Mutating an antibody Fv against the copper chaperone CopZ

The binder covers a glutamate-rich helical surface of CopZ, a copper chaperone from Actinomycetota, together with an adjoining loop that contains proline and glycine.

Target sequence: MSQTLIQTSRAREYQVAGMSCTHCVSSVREEVSEIPGVGAVEIDLATGRLVVAGEGVSDDAVAAAVAEAGYEVAR

Starting antibody Fv: VH: EVQLVESGAEVKKPGSSVKVSCMASGGTTTNIVASWVRQAPGQGLEWMGGINVTYGYINYAQKFQGRVTITADASTSTVYMELSSLRSEDTAVYYCARRIRIRLPGGRIKRTWVWGQGTTVTVSS VL: QSALTQPASLSGSPGQSITISCSGSSSDLGNPNWISWYQQHPGKAPKLIIYDVSKRPSGVSDRLSGSKSGTTASLTISGLQAEDEADYYCSSRDPSQRYVFGGGTKLTVL

All structures and outcomes described here come from computation, and none from measurement. Binder residues are marked HC (heavy chain) or LC (light chain) and numbered sequentially along each chain; unmarked residues belong to CopZ. Each mutant is made from the best design so far and compared with it, and mutations carry forward only where stated.

1. What happens when HC R99N replaces an arginine salt-bridged to Glu34, and LC P95K replaces a proline that rests against Gly37? Prediction: binding is reduced. HC Asn99 hardly reaches Glu34, while LC Lys95 keeps a backbone hydrogen bond to Gly37 but loses the packing. The missing salt bridge is a plausible cause, though either mutation could contribute.

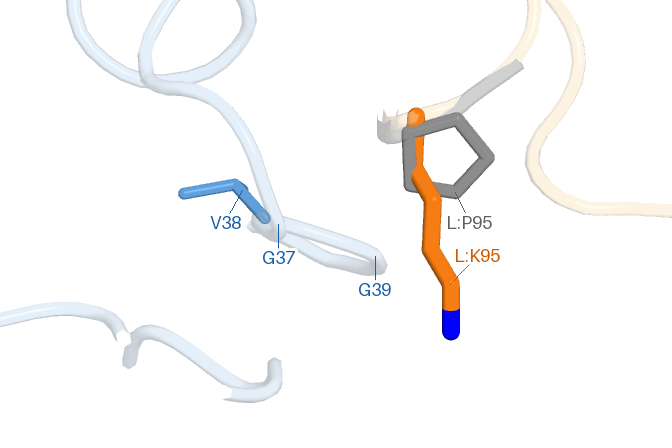
LC P95K, with the old side chain gray, the new one orange, and target Gly37, Val38 and Gly39 blue. In every panel, a dashed line is a polar contact in that particular model; the text counts only contacts that most of the models share.

2. HC Asn52 only grazes Glu34, and LC Arg98 has no lasting target contact. What do HC N52I and LC R98I do together? Prediction: the effect is positive, and both mutations carry forward. HC Ile52 and HC Tyr55 now pack against Pro36, although the tyrosine loses its hydrogen bond to Glu31. A nonpolar side chain probably suits the proline ring, but the two mutations are not tested separately.

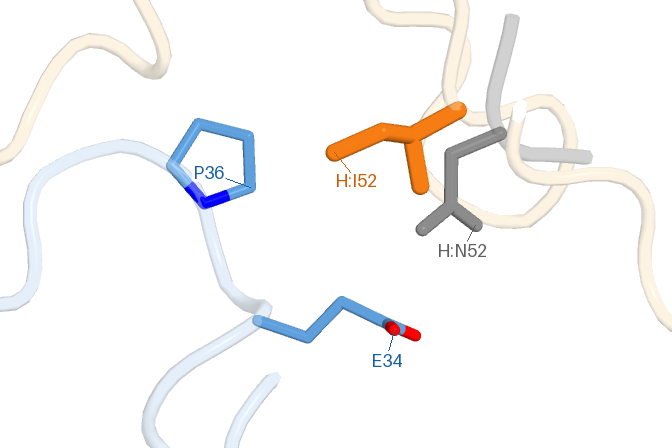
HC N52I beside target Glu34 and Pro36.

3. How does HC R99K fare, exchanging the arginine paired with Glu34 for another basic residue? Prediction: binding is essentially unchanged. HC Lys99 keeps the salt bridge and also lies against Glu34, suggesting that positive charge matters more here than arginine's particular shape.

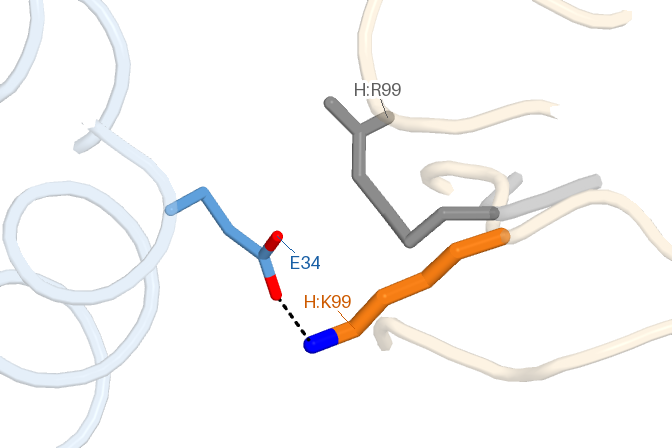
HC R99K with target Glu34.

4. HC Arg111 hydrogen-bonds to Ser27, forms salt bridges with Glu30 and Glu31, and packs against all three. What follows from HC R111L? Prediction: affinity decreases. Leucine still touches both glutamates but can neither pair with their charges nor donate a side-chain hydrogen bond. Packing alone seems a poor substitute on this acidic helix.

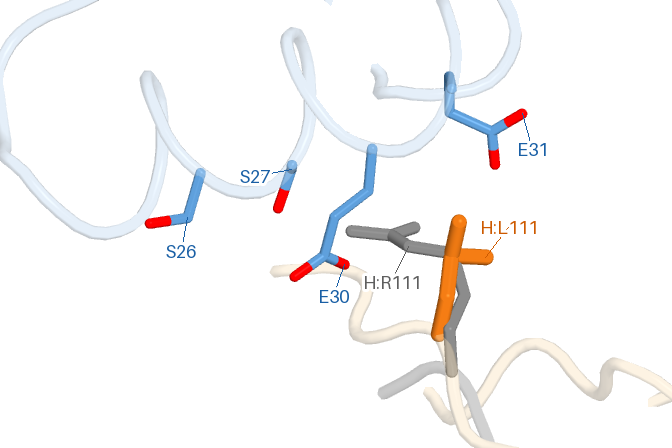
HC R111L facing target Ser26, Ser27, Glu30 and Glu31.

5. HC Arg108 lies against His23, while LC Pro95 touches Gly39 and bonds to the Gly37 backbone. What is the effect of HC R108L with LC P95S? Prediction: binding stays about the same. HC Leu108 still meets His23, and LC Ser95 retains the backbone bond without the Gly39 contact. Neither original side chain appears essential.

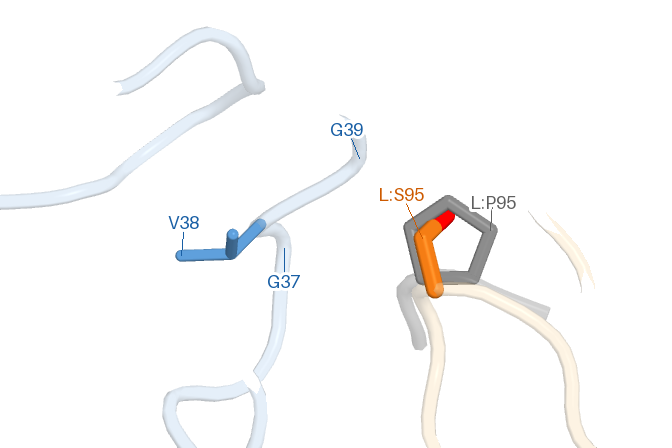
LC P95S near target Gly37, Val38 and Gly39.

6. What if HC R108L, at the His23 contact, is paired instead with LC P95F, at the proline beside Gly37 and Gly39? Prediction: the effect is strongly negative. Both new residues keep those contacts, but LC Trp34 no longer packs against Ser33. Only phenylalanine in place of serine distinguishes this mutant from the previous one, so the large ring probably disturbs the fit beside the loop.

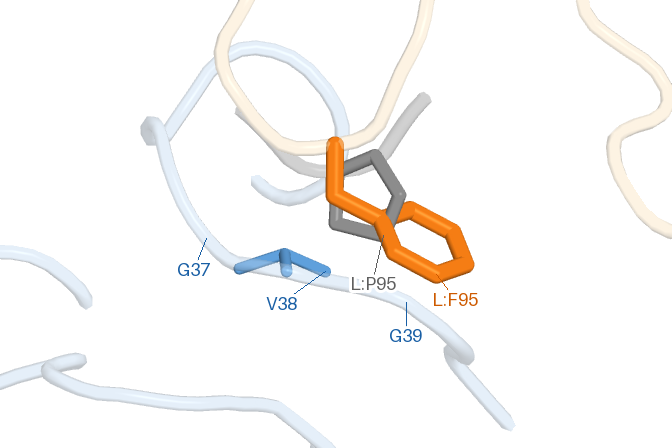
LC P95F near target Gly37, Val38 and Gly39.

7. HC Arg101 forms salt bridges with Glu31, Glu34 and Glu68. How does HC R101K fare alongside HC R108V at the His23 contact? Prediction: the effect is roughly neutral. HC Lys101 still pairs with Glu31 and Glu68, and HC Val108 touches His23. A positive charge between those two glutamates may be enough, even without the bridge to Glu34.

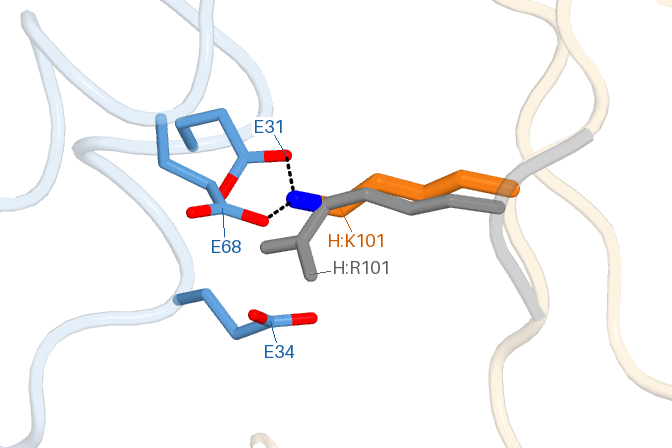
HC R101K among target Glu31, Glu34 and Glu68.

8. What comes of HC R101Y, at that same glutamate-bound arginine, together with HC T29H, at a threonine with no stable target contact? Prediction: binding is greatly reduced. The mutant cannot be placed reliably on CopZ, so its contacts are unknown. Removing a positive charge from the acidic cluster is a reasonable explanation, though HC T29H may share the responsibility.

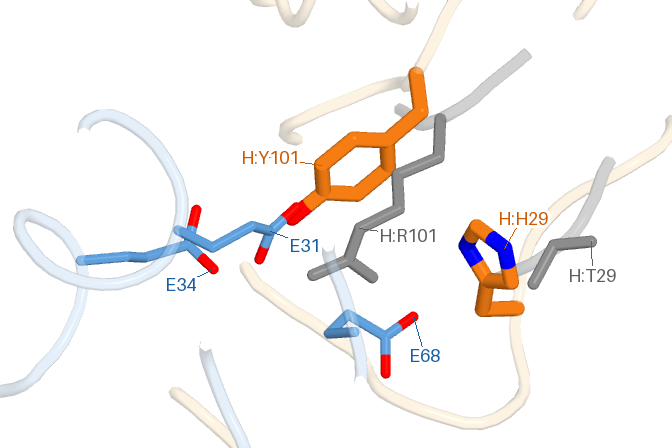
HC R101Y and HC T29H, overlaid on the earlier design's pose, with target Glu31, Glu34 and Glu68.

9. HC Tyr55 rests on Ile35, Pro36 and Ala61, and HC Arg111 engages Ser27, Glu30 and Glu31. What do HC Y55V and HC R111H bring? Prediction: affinity decreases sharply. HC Val55 only brushes Pro36. HC His111 touches and hydrogen-bonds to Glu31, but both salt bridges are gone. The shorter side chains probably weaken nonpolar packing and charge pairing at once, in unknown shares.

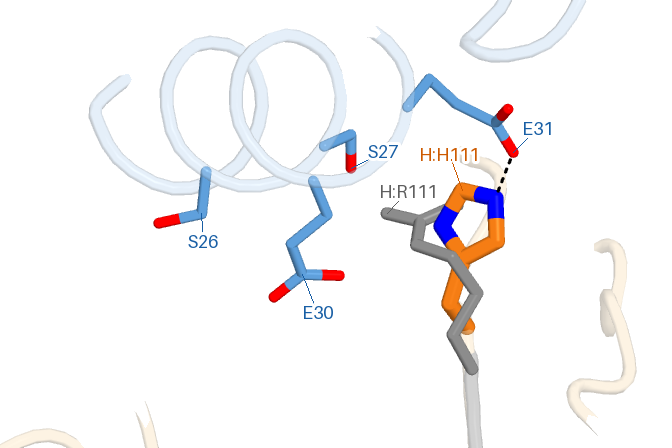
HC R111H facing target Ser26, Ser27, Glu30 and Glu31.

10. How does the design respond to HC T29L, where threonine makes no regular contact, plus LC P95Y, where proline meets Gly37 and Gly39? Prediction: there is a large negative effect. LC Tyr95 keeps both contacts, but HC Ile52 loses its packing against Pro36. The resemblance to mutant 6 suggests that aromatic bulk fits badly at LC position 95, although HC T29L is not ruled out.

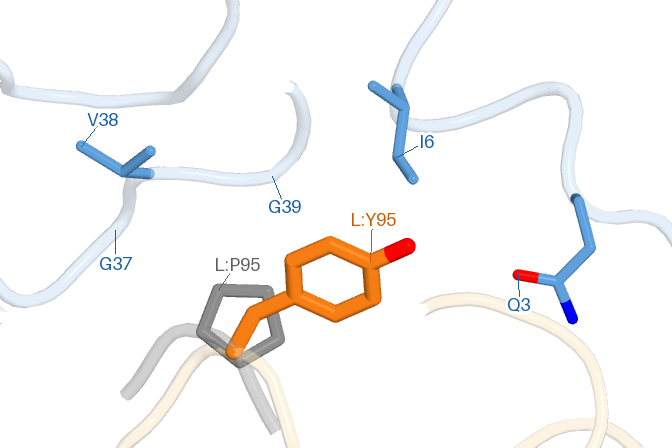
LC P95Y with target Gln3, Ile6, Gly37, Val38 and Gly39.

11. LC Trp34 lies across Ser33 and Gly39, whereas HC Thr29 has no consistent partner. What results from LC W34L with HC T29H? Prediction: binding is reduced. Neither new residue holds a target contact, the binder shifts on CopZ, and the salt bridges rearrange. The broad tryptophan ring may help seat the light chain, but this pair does not isolate its role.

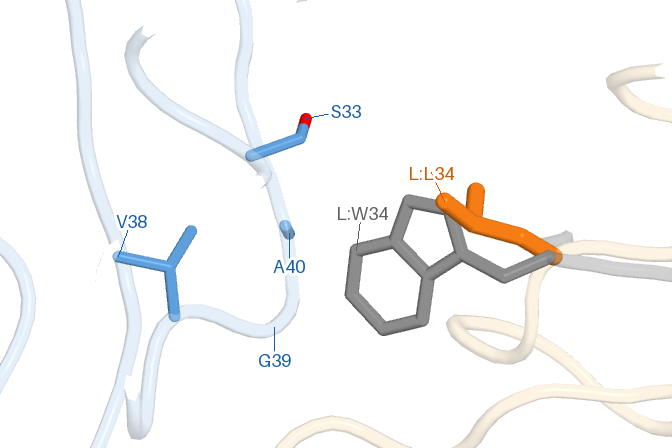
LC W34L with target Ser33, Val38, Gly39 and Ala40.

12. What does HC V33H do at a valine that sits against Glu34? Prediction: affinity increases, and the mutation joins the best design so far. HC His33 keeps the packing and adds a hydrogen bond to Glu34, while HC Arg99 gains a salt bridge to Glu30. Histidine likely helps by giving the carboxylate a polar partner, which valine cannot be.

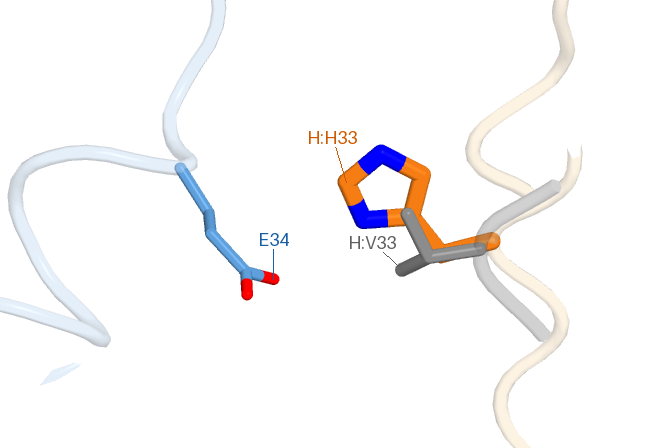
HC V33H beside target Glu34.

13. HC Arg103 makes no persistent target contact, and LC Pro95 meets Gly37 and Gly39. What happens with HC R103L and LC P95A? Prediction: affinity is about the same. LC Ala95 keeps the backbone hydrogen bond and packs against Gly37. As with serine, a small side chain seems acceptable here.

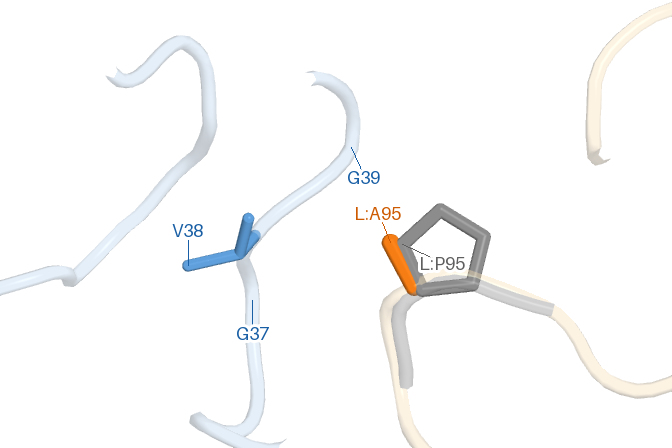
LC P95A near target Gly37, Val38 and Gly39.

14. HC Arg99 now pairs with Glu30 and Glu34, while LC Gln97 hydrogen-bonds to the Glu34 backbone and touches Pro36. How do HC R99N and LC Q97M fare? Prediction: the effect is negative. HC Asn99 forms neither salt bridge, and LC Met97 lies against Glu34 and Pro36 without the hydrogen bond. Together with mutant 1, this suggests that HC position 99 needs its charge, though HC R99N never appears alone.

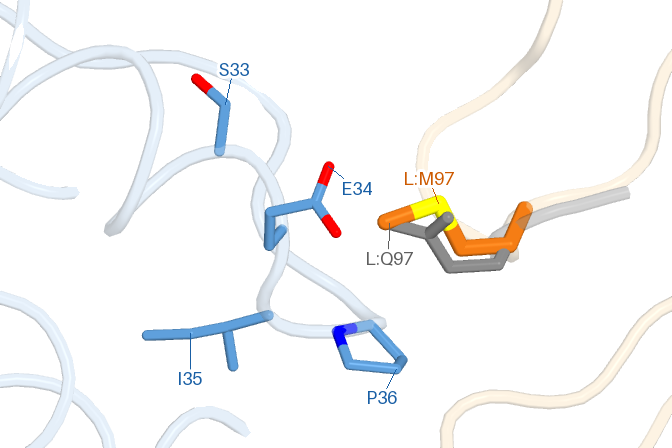
LC Q97M with target Ser33, Glu34, Ile35 and Pro36.

15. What follows when HC R108E reverses the charge next to His23, and LC G30V replaces a glycine with no sustained target contact? Prediction: affinity decreases. HC Glu108 still touches His23. However, LC Pro32 loses its packing against Gly39, as does LC Trp34 against Ser33, and LC Asp52 comes near the similarly charged Glu30. These changes suggest trouble on the light-chain side.

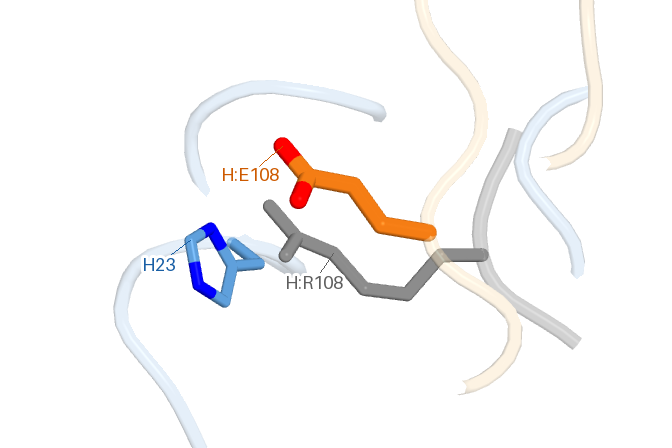
HC R108E beside target His23.

16. What if HC R108E, at the His23 contact, comes with HC K110P, at a lysine lacking a stable target partner? Prediction: binding is reduced. HC Glu108 scarcely reaches His23, HC Pro110 holds no contact, and HC Arg111 loses its hydrogen bond and packing with Ser27. Proline restricts the backbone and may misalign this neighbouring arginine.

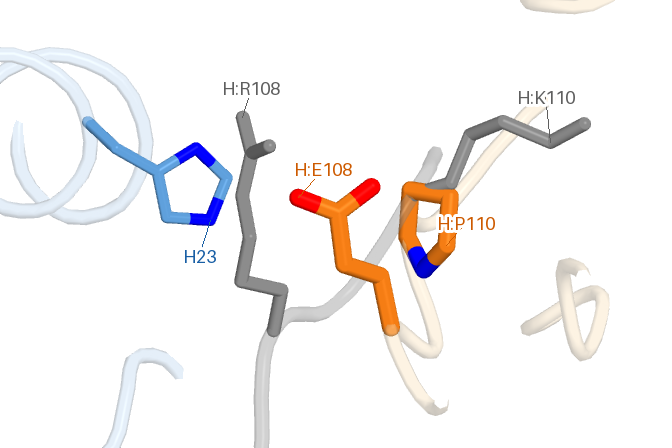
HC R108E and HC K110P with target His23.

17. What does LC G30V do alone, at a glycine that does not steadily touch CopZ? Prediction: the effect is negative. Valine makes no lasting contact either, yet LC Pro32 again loses Gly39 and LC Asp52 again approaches Glu30. The bridge from HC Arg99 to Glu30 also disappears. Glycine probably permits a loop shape that branched valine resists, which could account for mutant 15.

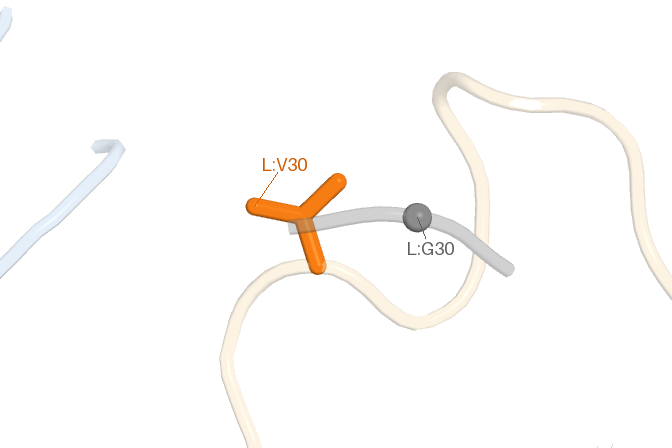
LC G30V, with the old binder overlaid on the new pose and no target residue near enough to draw.

18. What does HC R108E do alone, at the arginine resting on His23? Prediction: binding is practically unchanged. Glutamate keeps the contact, as leucine and valine do, so charge appears unimportant here. This points to LC G30V and HC K110P as the likelier causes of the losses in mutants 15 and 16.

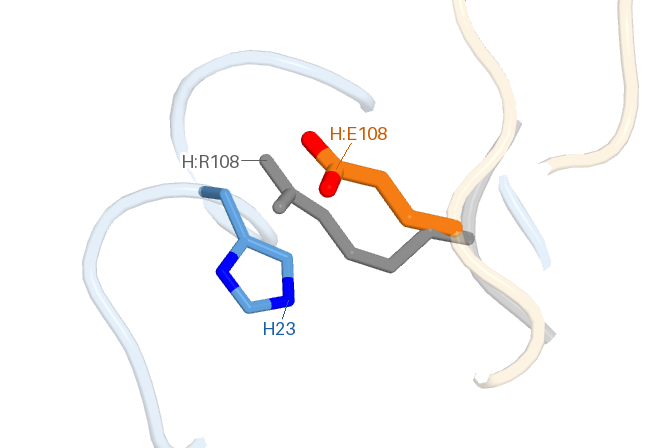
HC R108E with target His23.

The best design overall is mutant 12, which carries HC V33H, HC N52I and LC R98I. Its predicted binding is greatly improved over the start, and its interface is modelled with moderate confidence.

Final sequence: VH: EVQLVESGAEVKKPGSSVKVSCMASGGTTTNIHASWVRQAPGQGLEWMGGIIVTYGYINYAQKFQGRVTITADASTSTVYMELSSLRSEDTAVYYCARRIRIRLPGGRIKRTWVWGQGTTVTVSS VL: QSALTQPASLSGSPGQSITISCSGSSSDLGNPNWISWYQQHPGKAPKLIIYDVSKRPSGVSDRLSGSKSGTTASLTISGLQAEDEADYYCSSRDPSQIYVFGGGTKLTVL

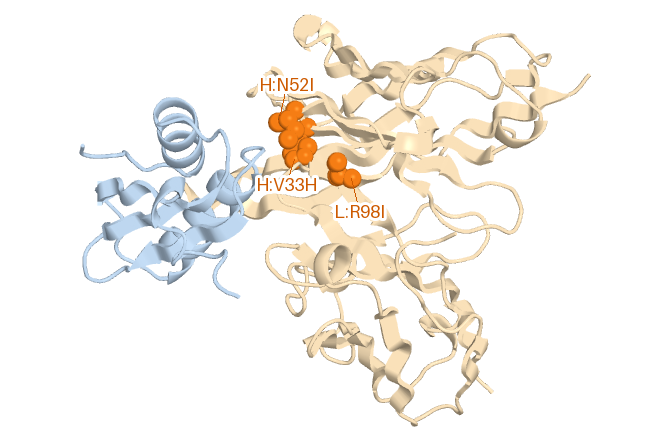
The whole final complex, with CopZ pale blue, the binder pale orange, and side chains that differ from the start as orange spheres.

What does this target want from a binder? The predictions favor positive side chains facing Glu30, Glu31, Glu34 and Glu68, supplied by HC Arg99, HC Arg101 and HC Arg111, with lysine tolerated at the first two. They also favor a hydrogen-bonding partner for Glu34, as HC His33 provides. Around Pro36, the preferred design uses nonpolar and aromatic packing from HC Ile52, HC Tyr55 and HC Tyr57, while LC Trp34 covers Ser33 and Gly39. LC Arg93, LC Pro95 and LC Gln97 add hydrogen bonds to the target's backbone.

The predictions favor keeping LC position 95 small, as proline, serine or alanine, whereas HC position 108 accepts varied chemistry. They argue against removing the central positive charges, placing an aromatic ring at LC position 95, or replacing LC Gly30 with valine. On the less direct evidence of paired mutations, they also discourage shrinking HC Tyr55 or LC Trp34 and putting proline at HC position 110.